Biochemist: The target is a YcfA family protein from Actinomycetota: MGTKTSFPALKPAQLMAVLQREPLAYEIVRQRGSHRRLRSRNGHPDIGFSFHGGITLPPGLVRKVLVGDVGLSEDVARSLL

The starting antibody Fv, numbered sequentially along each chain, is: VH: QVQLVQSGAEVKKPGSSVKVSCKASGGTFSSFVISWVRQAPGQGLEWMGWIVSLTGRTNYAQKFQGRVIITADESSNTAYMELNSLKSEDTAVYYCAKNPRERVGGGRYRTLWLLGIWGQGTMVTVSS VL: DIVLTQTPLSLPVSLGDQASISCRSSQSLLDFNGNNYLHWYLQKPGQSPKLLIYKASNRLSGVPDRFSGSGSGTDFTLKISRVEAEDLGVYFCSQNTYTLTYTFGAGTKLELK

Computed backbone of the complex, before any changes:
């Protein structure tokens, strides 16, 4: 009963890993406390990332980061997870 | 290893447009950045812009803003550069170039933020 | 925009000479992570540019060790310890640090005396 439209919940470290590996290739370019500014080495928009700790990020927030902030289609975003 | 193969030389009249293609082969293209760089005869290199194939996001050098259109067709692994309102000073070799990827272990890759893989070039001559 | 100034613009040499090419940037190319986003290319006559050195000092696989890059911030140098005939051509420095755009120096033509 999996759905092709759902996003997983992820720990902050898991989402950061998705952002940092191919094809997104983000790197931290500025950090003040918990607030990080990320820049893609593969031309994706600069984004902010302020999530820390072990609190699981809900599916809607994972989607908002990948689709909203990065600008991926939903299908492409899910293919990276 | 990725190869970039460009379309053939073109002779154009002033005021017309040219569209040069750049087909990537020999690798995975789930995401790539293709840049266009030109070189007038006897001159240096001039970056024109890039496209992120995955999203269609573009960035153009200010000099070419309004005259250049860069597009990509992810399904055919082909990028295109169209330059409009051609003038004689647009006579140049036009190159496409791609960011290379290097393996970093564990089946993972890192994109090198640089123009590491170049097409063979396409001569565009603009003359009356 | 970041301006890259190469010197000299022409460098006549004899085979076996050491060659040294300078690239100066109008702004620092050093990023938050300690990387210098300055790269060196060689363009031989009739050919596409080829990457030699990336991030100031890293030789691309297959580039002979007689090529070395050094420098940080605004001042960078490419050295060739013993010039060979295959090294002749035009050397460009390039940067891509701040705007996700690329700029190039004007080039240094390495040519025989």

Structural biologist: Every structure and effect on binding here comes from computation, not from measurement.

Biochemist: The first round combines heavy-chain p.Leu54His and p.Asn99His with light-chain p.Thr97His. What happens?

Structural biologist: The modelled interface deteriorates sharply, so the starting design remains the template, the one we build on. Heavy-chain Leu54 packs against target Pro23, His44 and Val76, a largely nonpolar patch that may suit histidine poorly. The other two positions make little or no contact, but without a reliable pose I can't apportion blame.

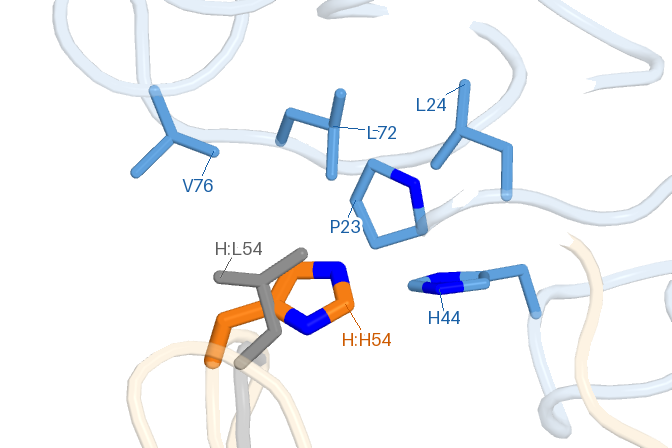
Heavy-chain p.Leu54His overlaid on the template's pose near target Pro23, His44 and Val76, with the old side chain gray, the new orange and the target blue. Throughout, dashed lines are the polar contacts of just the one model drawn; the text goes by what most predictions agree on, which may be fewer bonds.

Biochemist: What about heavy-chain p.Leu54Ile and p.Tyr109Gly with light-chain p.Asp31Ser?

Structural biologist: That is a poorer predicted binder, with an uncertain pose, and is dropped. Serine gives up light-chain Asp31's salt bridge to target Arg41, though it also removes a negative charge near target Glu27. Isoleucine branches closer to the backbone than leucine, and glycine may loosen CDR-H3.

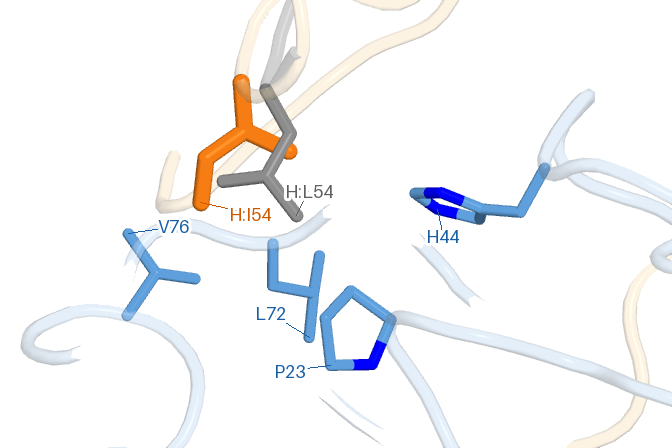
Heavy-chain p.Leu54Ile overlaid on the template's pose near target Pro23, His44 and Val76.

Biochemist: And light-chain p.Phe32Leu with p.Tyr37Trp?

Structural biologist: The pair is expected to reduce affinity, so the template stays. In CDR-L1, Phe32 rests on target Val29 and Tyr37 on target Arg41. Tryptophan might crowd that arginine, but the variant can't be placed with confidence.

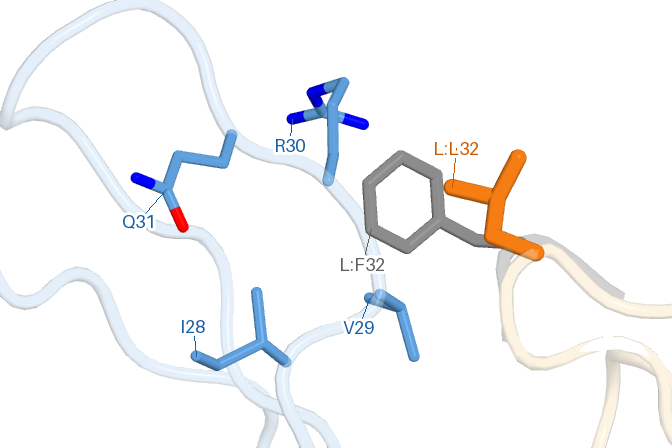
Light-chain p.Phe32Leu beside target Ile28, Val29, Arg30 and Gln31.

Biochemist: How does heavy-chain p.Arg108Tyr fare alone?

Structural biologist: It is predicted to be very harmful and isn't kept. This CDR-H3 arginine has no lasting contact with the target, and the variant has no dependable pose, so contacts don't explain the result.

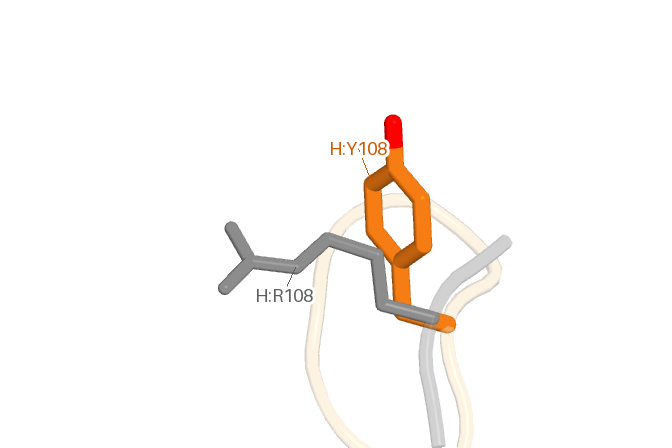
Heavy-chain p.Arg108Tyr overlaid on the template's pose, with no target residue close enough to draw.

Biochemist: Next come heavy-chain p.Arg110Lys and light-chain p.Asn96Asp.

Structural biologist: They are predicted to destabilize the complex greatly, and both are discarded. Heavy-chain Arg110 only grazes target Glu22, and light-chain Asn96 has no persistent contact. With the new pose unresolved, the cause is unclear.

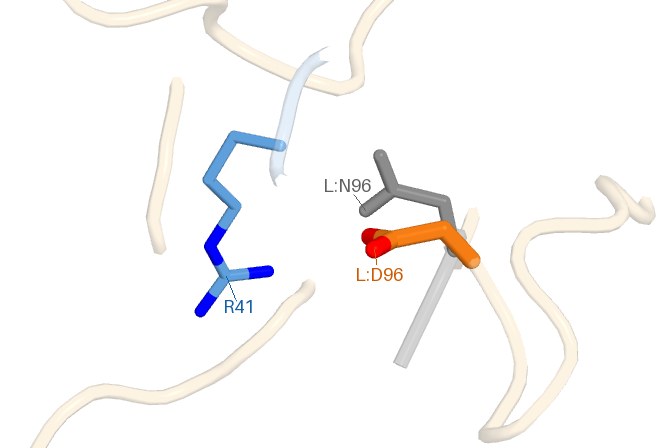
Light-chain p.Asn96Asp overlaid on the template's pose near target Arg41.

Biochemist: Suppose heavy-chain p.Arg108Tyr and p.Trp113Pro come together with light-chain p.Asn96Asp.

Structural biologist: The modelled interface improves, and this becomes the template. Heavy-chain Tyr108 now packs on target Arg21. Heavy-chain Pro113 keeps the tryptophan's contact with target Arg41 but loses Arg39, while light-chain Asp96 brings a complementary charge just within reach of Arg41. Proline may reshape CDR-H3 to accommodate the two swaps seen in earlier setbacks, but it is never tested alone.

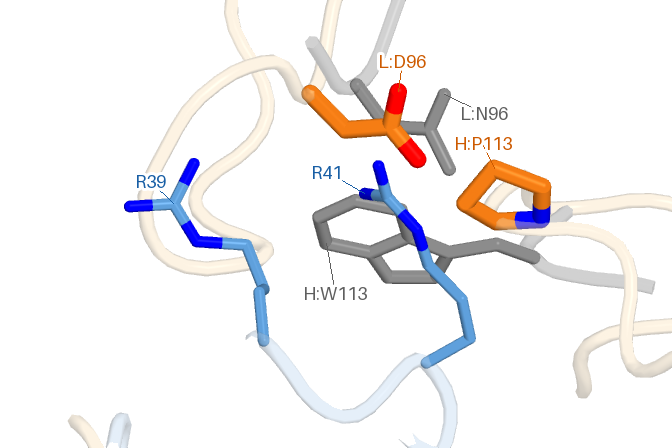
Heavy-chain p.Trp113Pro and light-chain p.Asn96Asp with target Arg39 and Arg41.

Biochemist: What does heavy-chain p.Thr55Leu do?

Structural biologist: It is expected to reduce affinity severely and is set aside. This CDR-H2 threonine lightly touches target His44, Gly71 and Leu72. No trustworthy pose emerges, but I infer that the site lacks room for leucine or the loop needs the hydroxyl.

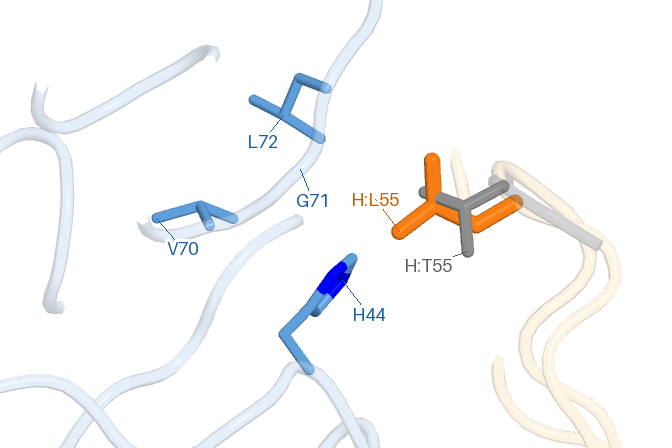
Heavy-chain p.Thr55Leu beside target His44, Gly71 and Leu72.

Biochemist: And heavy-chain p.Thr55Leu paired with p.Arg110Lys?

Structural biologist: Again a far poorer predicted binder, leaving the template unchanged. Heavy-chain Arg110 has no stable target contact here and the variant's placement is uncertain. The leucine could account for the loss by itself.

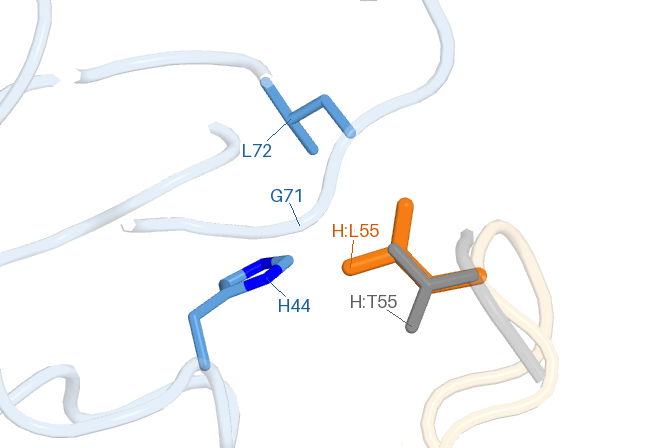
Heavy-chain p.Thr55Leu overlaid on the template's pose near target His44, Gly71 and Leu72.

Biochemist: Take heavy-chain p.Val52Arg and p.Tyr109Val with light-chain p.Tyr37Phe.

Structural biologist: The set is predicted to be highly harmful and is dropped. Heavy-chain Val52 lies against target Gly43, where arginine may be too long, and Tyr109 brushes target Glu22. Phenylalanine lacks the hydroxyl for light-chain Tyr37's hydrogen bonds to target Glu27 and Arg41. Without a credible pose, these remain guesses.

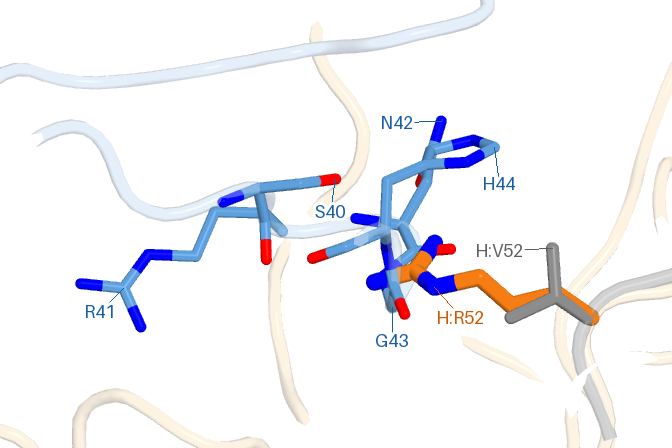
Heavy-chain p.Val52Arg overlaid on the template's pose near target Asn42, Gly43 and His44.

Biochemist: How about heavy-chain p.Leu54Ile with light-chain p.Asp31Thr and p.Tyr98Leu?

Structural biologist: The modelled interface deteriorates badly, so none is kept. The swaps remove light-chain Asp31's salt bridge to target Arg41, light-chain Tyr98's ring from target Arg39, and heavy-chain Leu54 from target Pro23 and Val76. Any could matter, and the new contacts are undetermined.

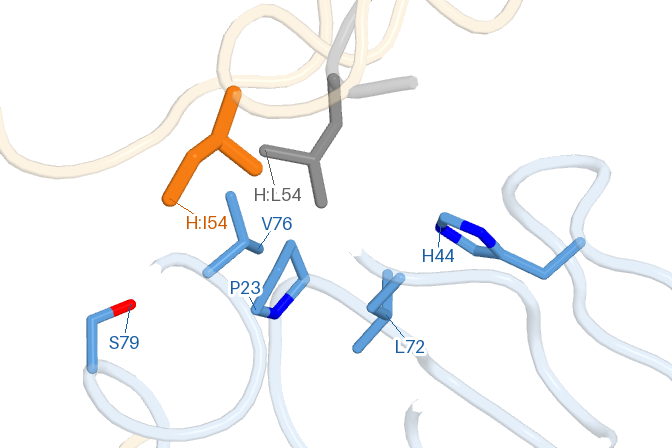
Heavy-chain p.Leu54Ile beside target Pro23, His44, Leu72 and Val76.

Biochemist: Now heavy-chain p.Thr55Leu with light-chain p.Phe32Ile?

Structural biologist: A large drop in affinity is expected, and the template holds. Light-chain Phe32 covers target Ile28, Val29 and Gln31, but the variant has no settled pose. Since the leucine does poorly alone, this says little about isoleucine.

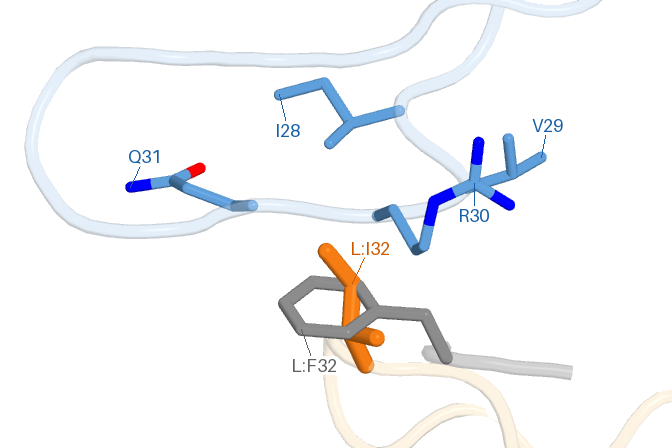
Light-chain p.Phe32Ile beside target Ile28, Val29 and Gln31.

Biochemist: What of heavy-chain p.Arg101Pro and p.Tyr108Ile with light-chain p.Asp31Glu?

Structural biologist: They are predicted to destabilize the complex strongly and are discarded. Proline can't reproduce heavy-chain Arg101's salt bridge to target Glu22, and isoleucine removes the ring lying on target Arg21. Glutamate keeps the charge facing target Arg41 but lengthens the side chain. The pose is too doubtful to separate these effects.

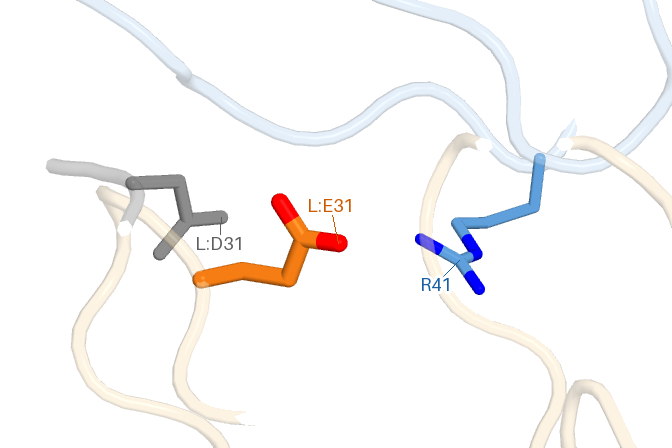
Light-chain p.Asp31Glu beside target Arg41.

Biochemist: Then heavy-chain p.Val104Ile and p.Leu114Ala with light-chain p.Phe32Ile?

Structural biologist: This is a better predicted binder and takes over as the template. Light-chain Ile32 keeps the packing on target Ile28 and Val29, trading Gln31 for Arg30. Heavy-chain Ile104 just reaches target Arg21, while position 114 stays out of steady contact. Heavy-chain Tyr109 gains a backbone-to-backbone hydrogen bond with target Glu22, so CDR-H3 may sit better, though no single swap can take credit.

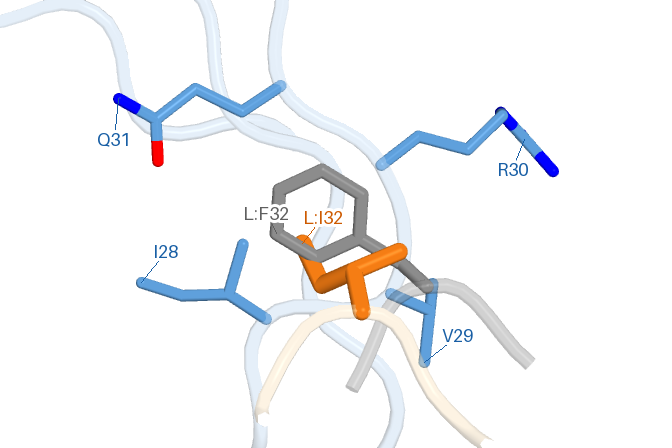
Light-chain p.Phe32Ile with target Ile28, Val29 and Arg30.

Biochemist: And heavy-chain p.Val33Thr by itself?

Structural biologist: It is expected to enhance affinity and joins the template. In CDR-H1, threonine keeps valine's shape and packing on target Asn42 while adding a hydrogen bond to that residue's backbone, which probably explains the gain. Light-chain Asp96 also picks up a backbone hydrogen bond with target Arg41.

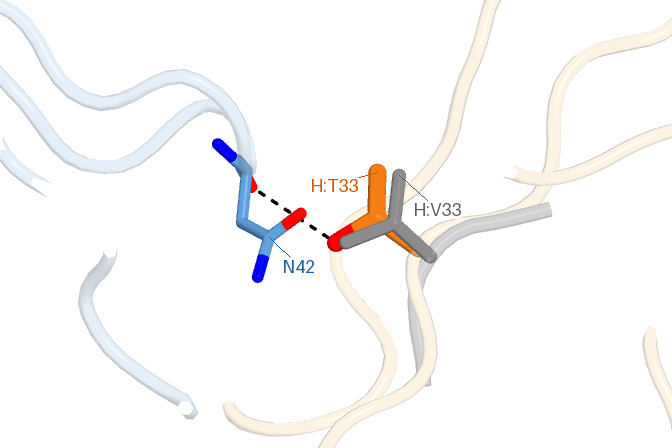
Heavy-chain p.Val33Thr beside target Asn42.

Biochemist: Consider heavy-chain p.Arg57Thr and p.Tyr108Gln with light-chain p.Tyr98Trp.

Structural biologist: The modelled interface deteriorates greatly, and we keep the template. Heavy-chain Arg57 hydrogen-bonds to target Gly43's backbone and packs on Pro45; the shorter threonine does neither. Heavy-chain Thr111 also loses its packing on target Asn42. Those losses seem to outweigh heavy-chain Gln108's new hydrogen bond to target Arg21 and light-chain Trp98's packing and backbone hydrogen bond with target Arg39.

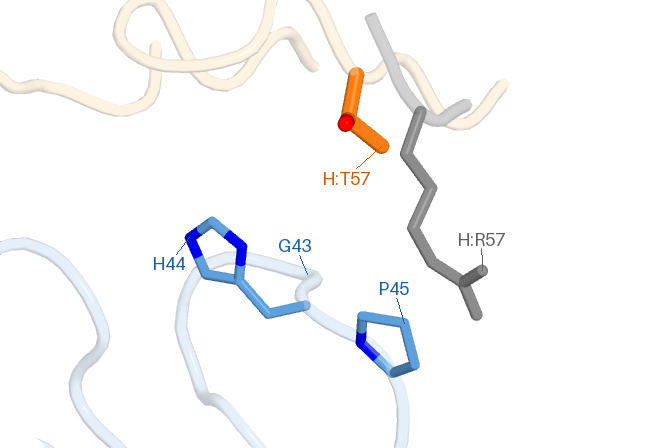
Heavy-chain p.Arg57Thr with target Gly43, His44 and Pro45.

Biochemist: What comes of light-chain p.Tyr98Gln and p.Leu100Pro?

Structural biologist: They are predicted to be helpful, and both enter the template. In CDR-L3, Gln98 skims target Arg39 as tyrosine did, and Pro100 gives up leucine's contact with target Arg41. The swapped residues' contacts don't explain the gain, but heavy-chain Trp50 now packs on target Asn42, suggesting an indirect adjustment.

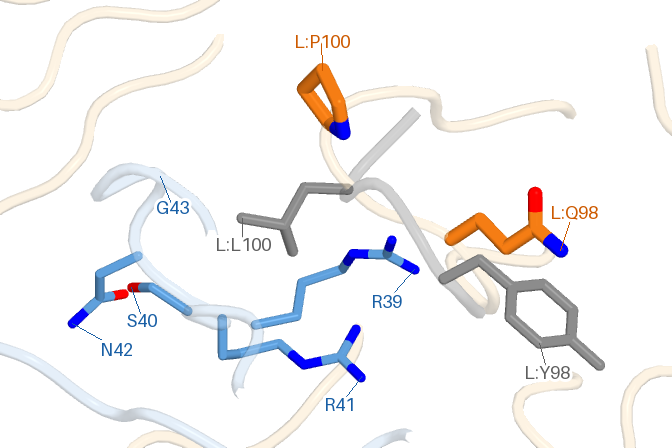
Light-chain p.Tyr98Gln and p.Leu100Pro near target Arg39, Arg41 and Asn42.

Biochemist: And light-chain p.Tyr37Asn?

Structural biologist: It is predicted to be harmless but no improvement, so tyrosine stays. Asparagine replaces packing on target Arg41 with a hydrogen bond, and light-chain Ile32 gains target Gln31. In apparent exchange, Arg41 loses heavy-chain Thr111's packing and its backbone hydrogen bond with light-chain Asp96, and heavy-chain Trp50 leaves target Asn42.

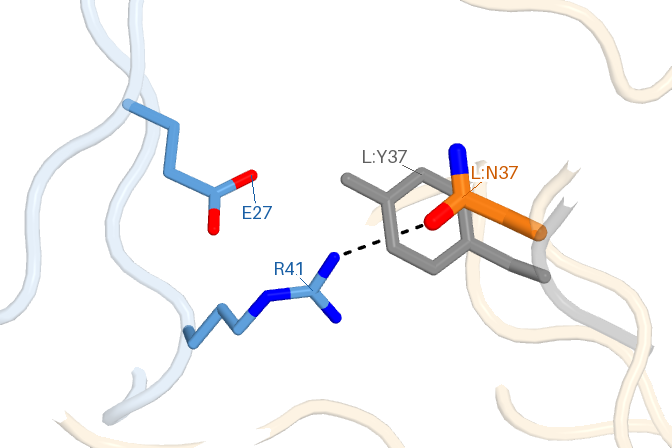
Light-chain p.Tyr37Asn with target Glu27 and Arg41.

Biochemist: Which design comes out best overall?

Structural biologist: The template completed by light-chain p.Tyr98Gln and p.Leu100Pro, a far better predicted binder than the start, with a confidently modelled interface: VH: QVQLVQSGAEVKKPGSSVKVSCKASGGTFSSFTISWVRQAPGQGLEWMGWIVSLTGRTNYAQKFQGRVIITADESSNTAYMELNSLKSEDTAVYYCAKNPRERIGGGYYRTLPALGIWGQGTMVTVSS VL: DIVLTQTPLSLPVSLGDQASISCRSSQSLLDINGNNYLHWYLQKPGQSPKLLIYKASNRLSGVPDRFSGSGSGTDFTLKISRVEAEDLGVYFCSQDTQTPTYTFGAGTKLELK

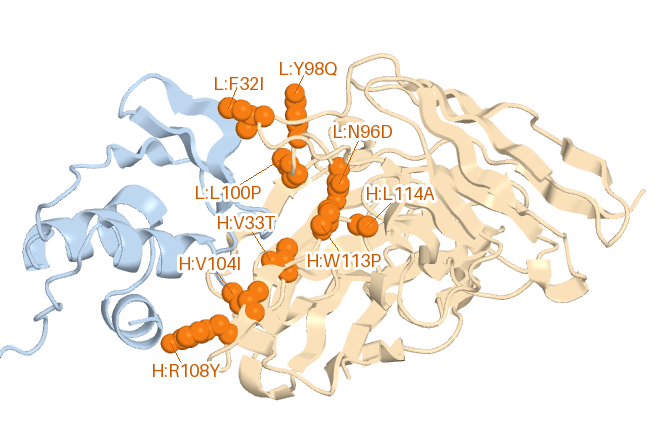
The final complex, with the target pale blue, the binder pale orange and side chains that differ from the start as orange spheres.

Biochemist: So what does this target want from a binder?

Structural biologist: The predictions favor surrounding the target's loop from Arg41 to Pro45. Its Arg41 takes a salt bridge from light-chain Asp96 and packing from light-chain Tyr37 and heavy-chain Pro113. Its Asn42 suits small hydroxyl side chains, heavy-chain Thr33 and Thr111, with Trp50 alongside. Target Gly43 meets compact heavy-chain Val52 and the long hydrogen-bond donor Arg57.

Around that loop, the favored design sets heavy-chain Leu54 in the nonpolar patch at target Pro23, Leu72 and Val76, positive heavy-chain Arg101 against target Glu22, aromatic heavy-chain Tyr108 on target Arg21, and hydrophobic light-chain Ile32 on target Val29.

The predictions argue against leucine at heavy-chain 55, and against tyrosine at 108 without its companion swaps. They also disfavor replacing heavy-chain Val52, Leu54, Arg57 or Arg101, or light-chain Asp31, although those were only changed alongside other residues.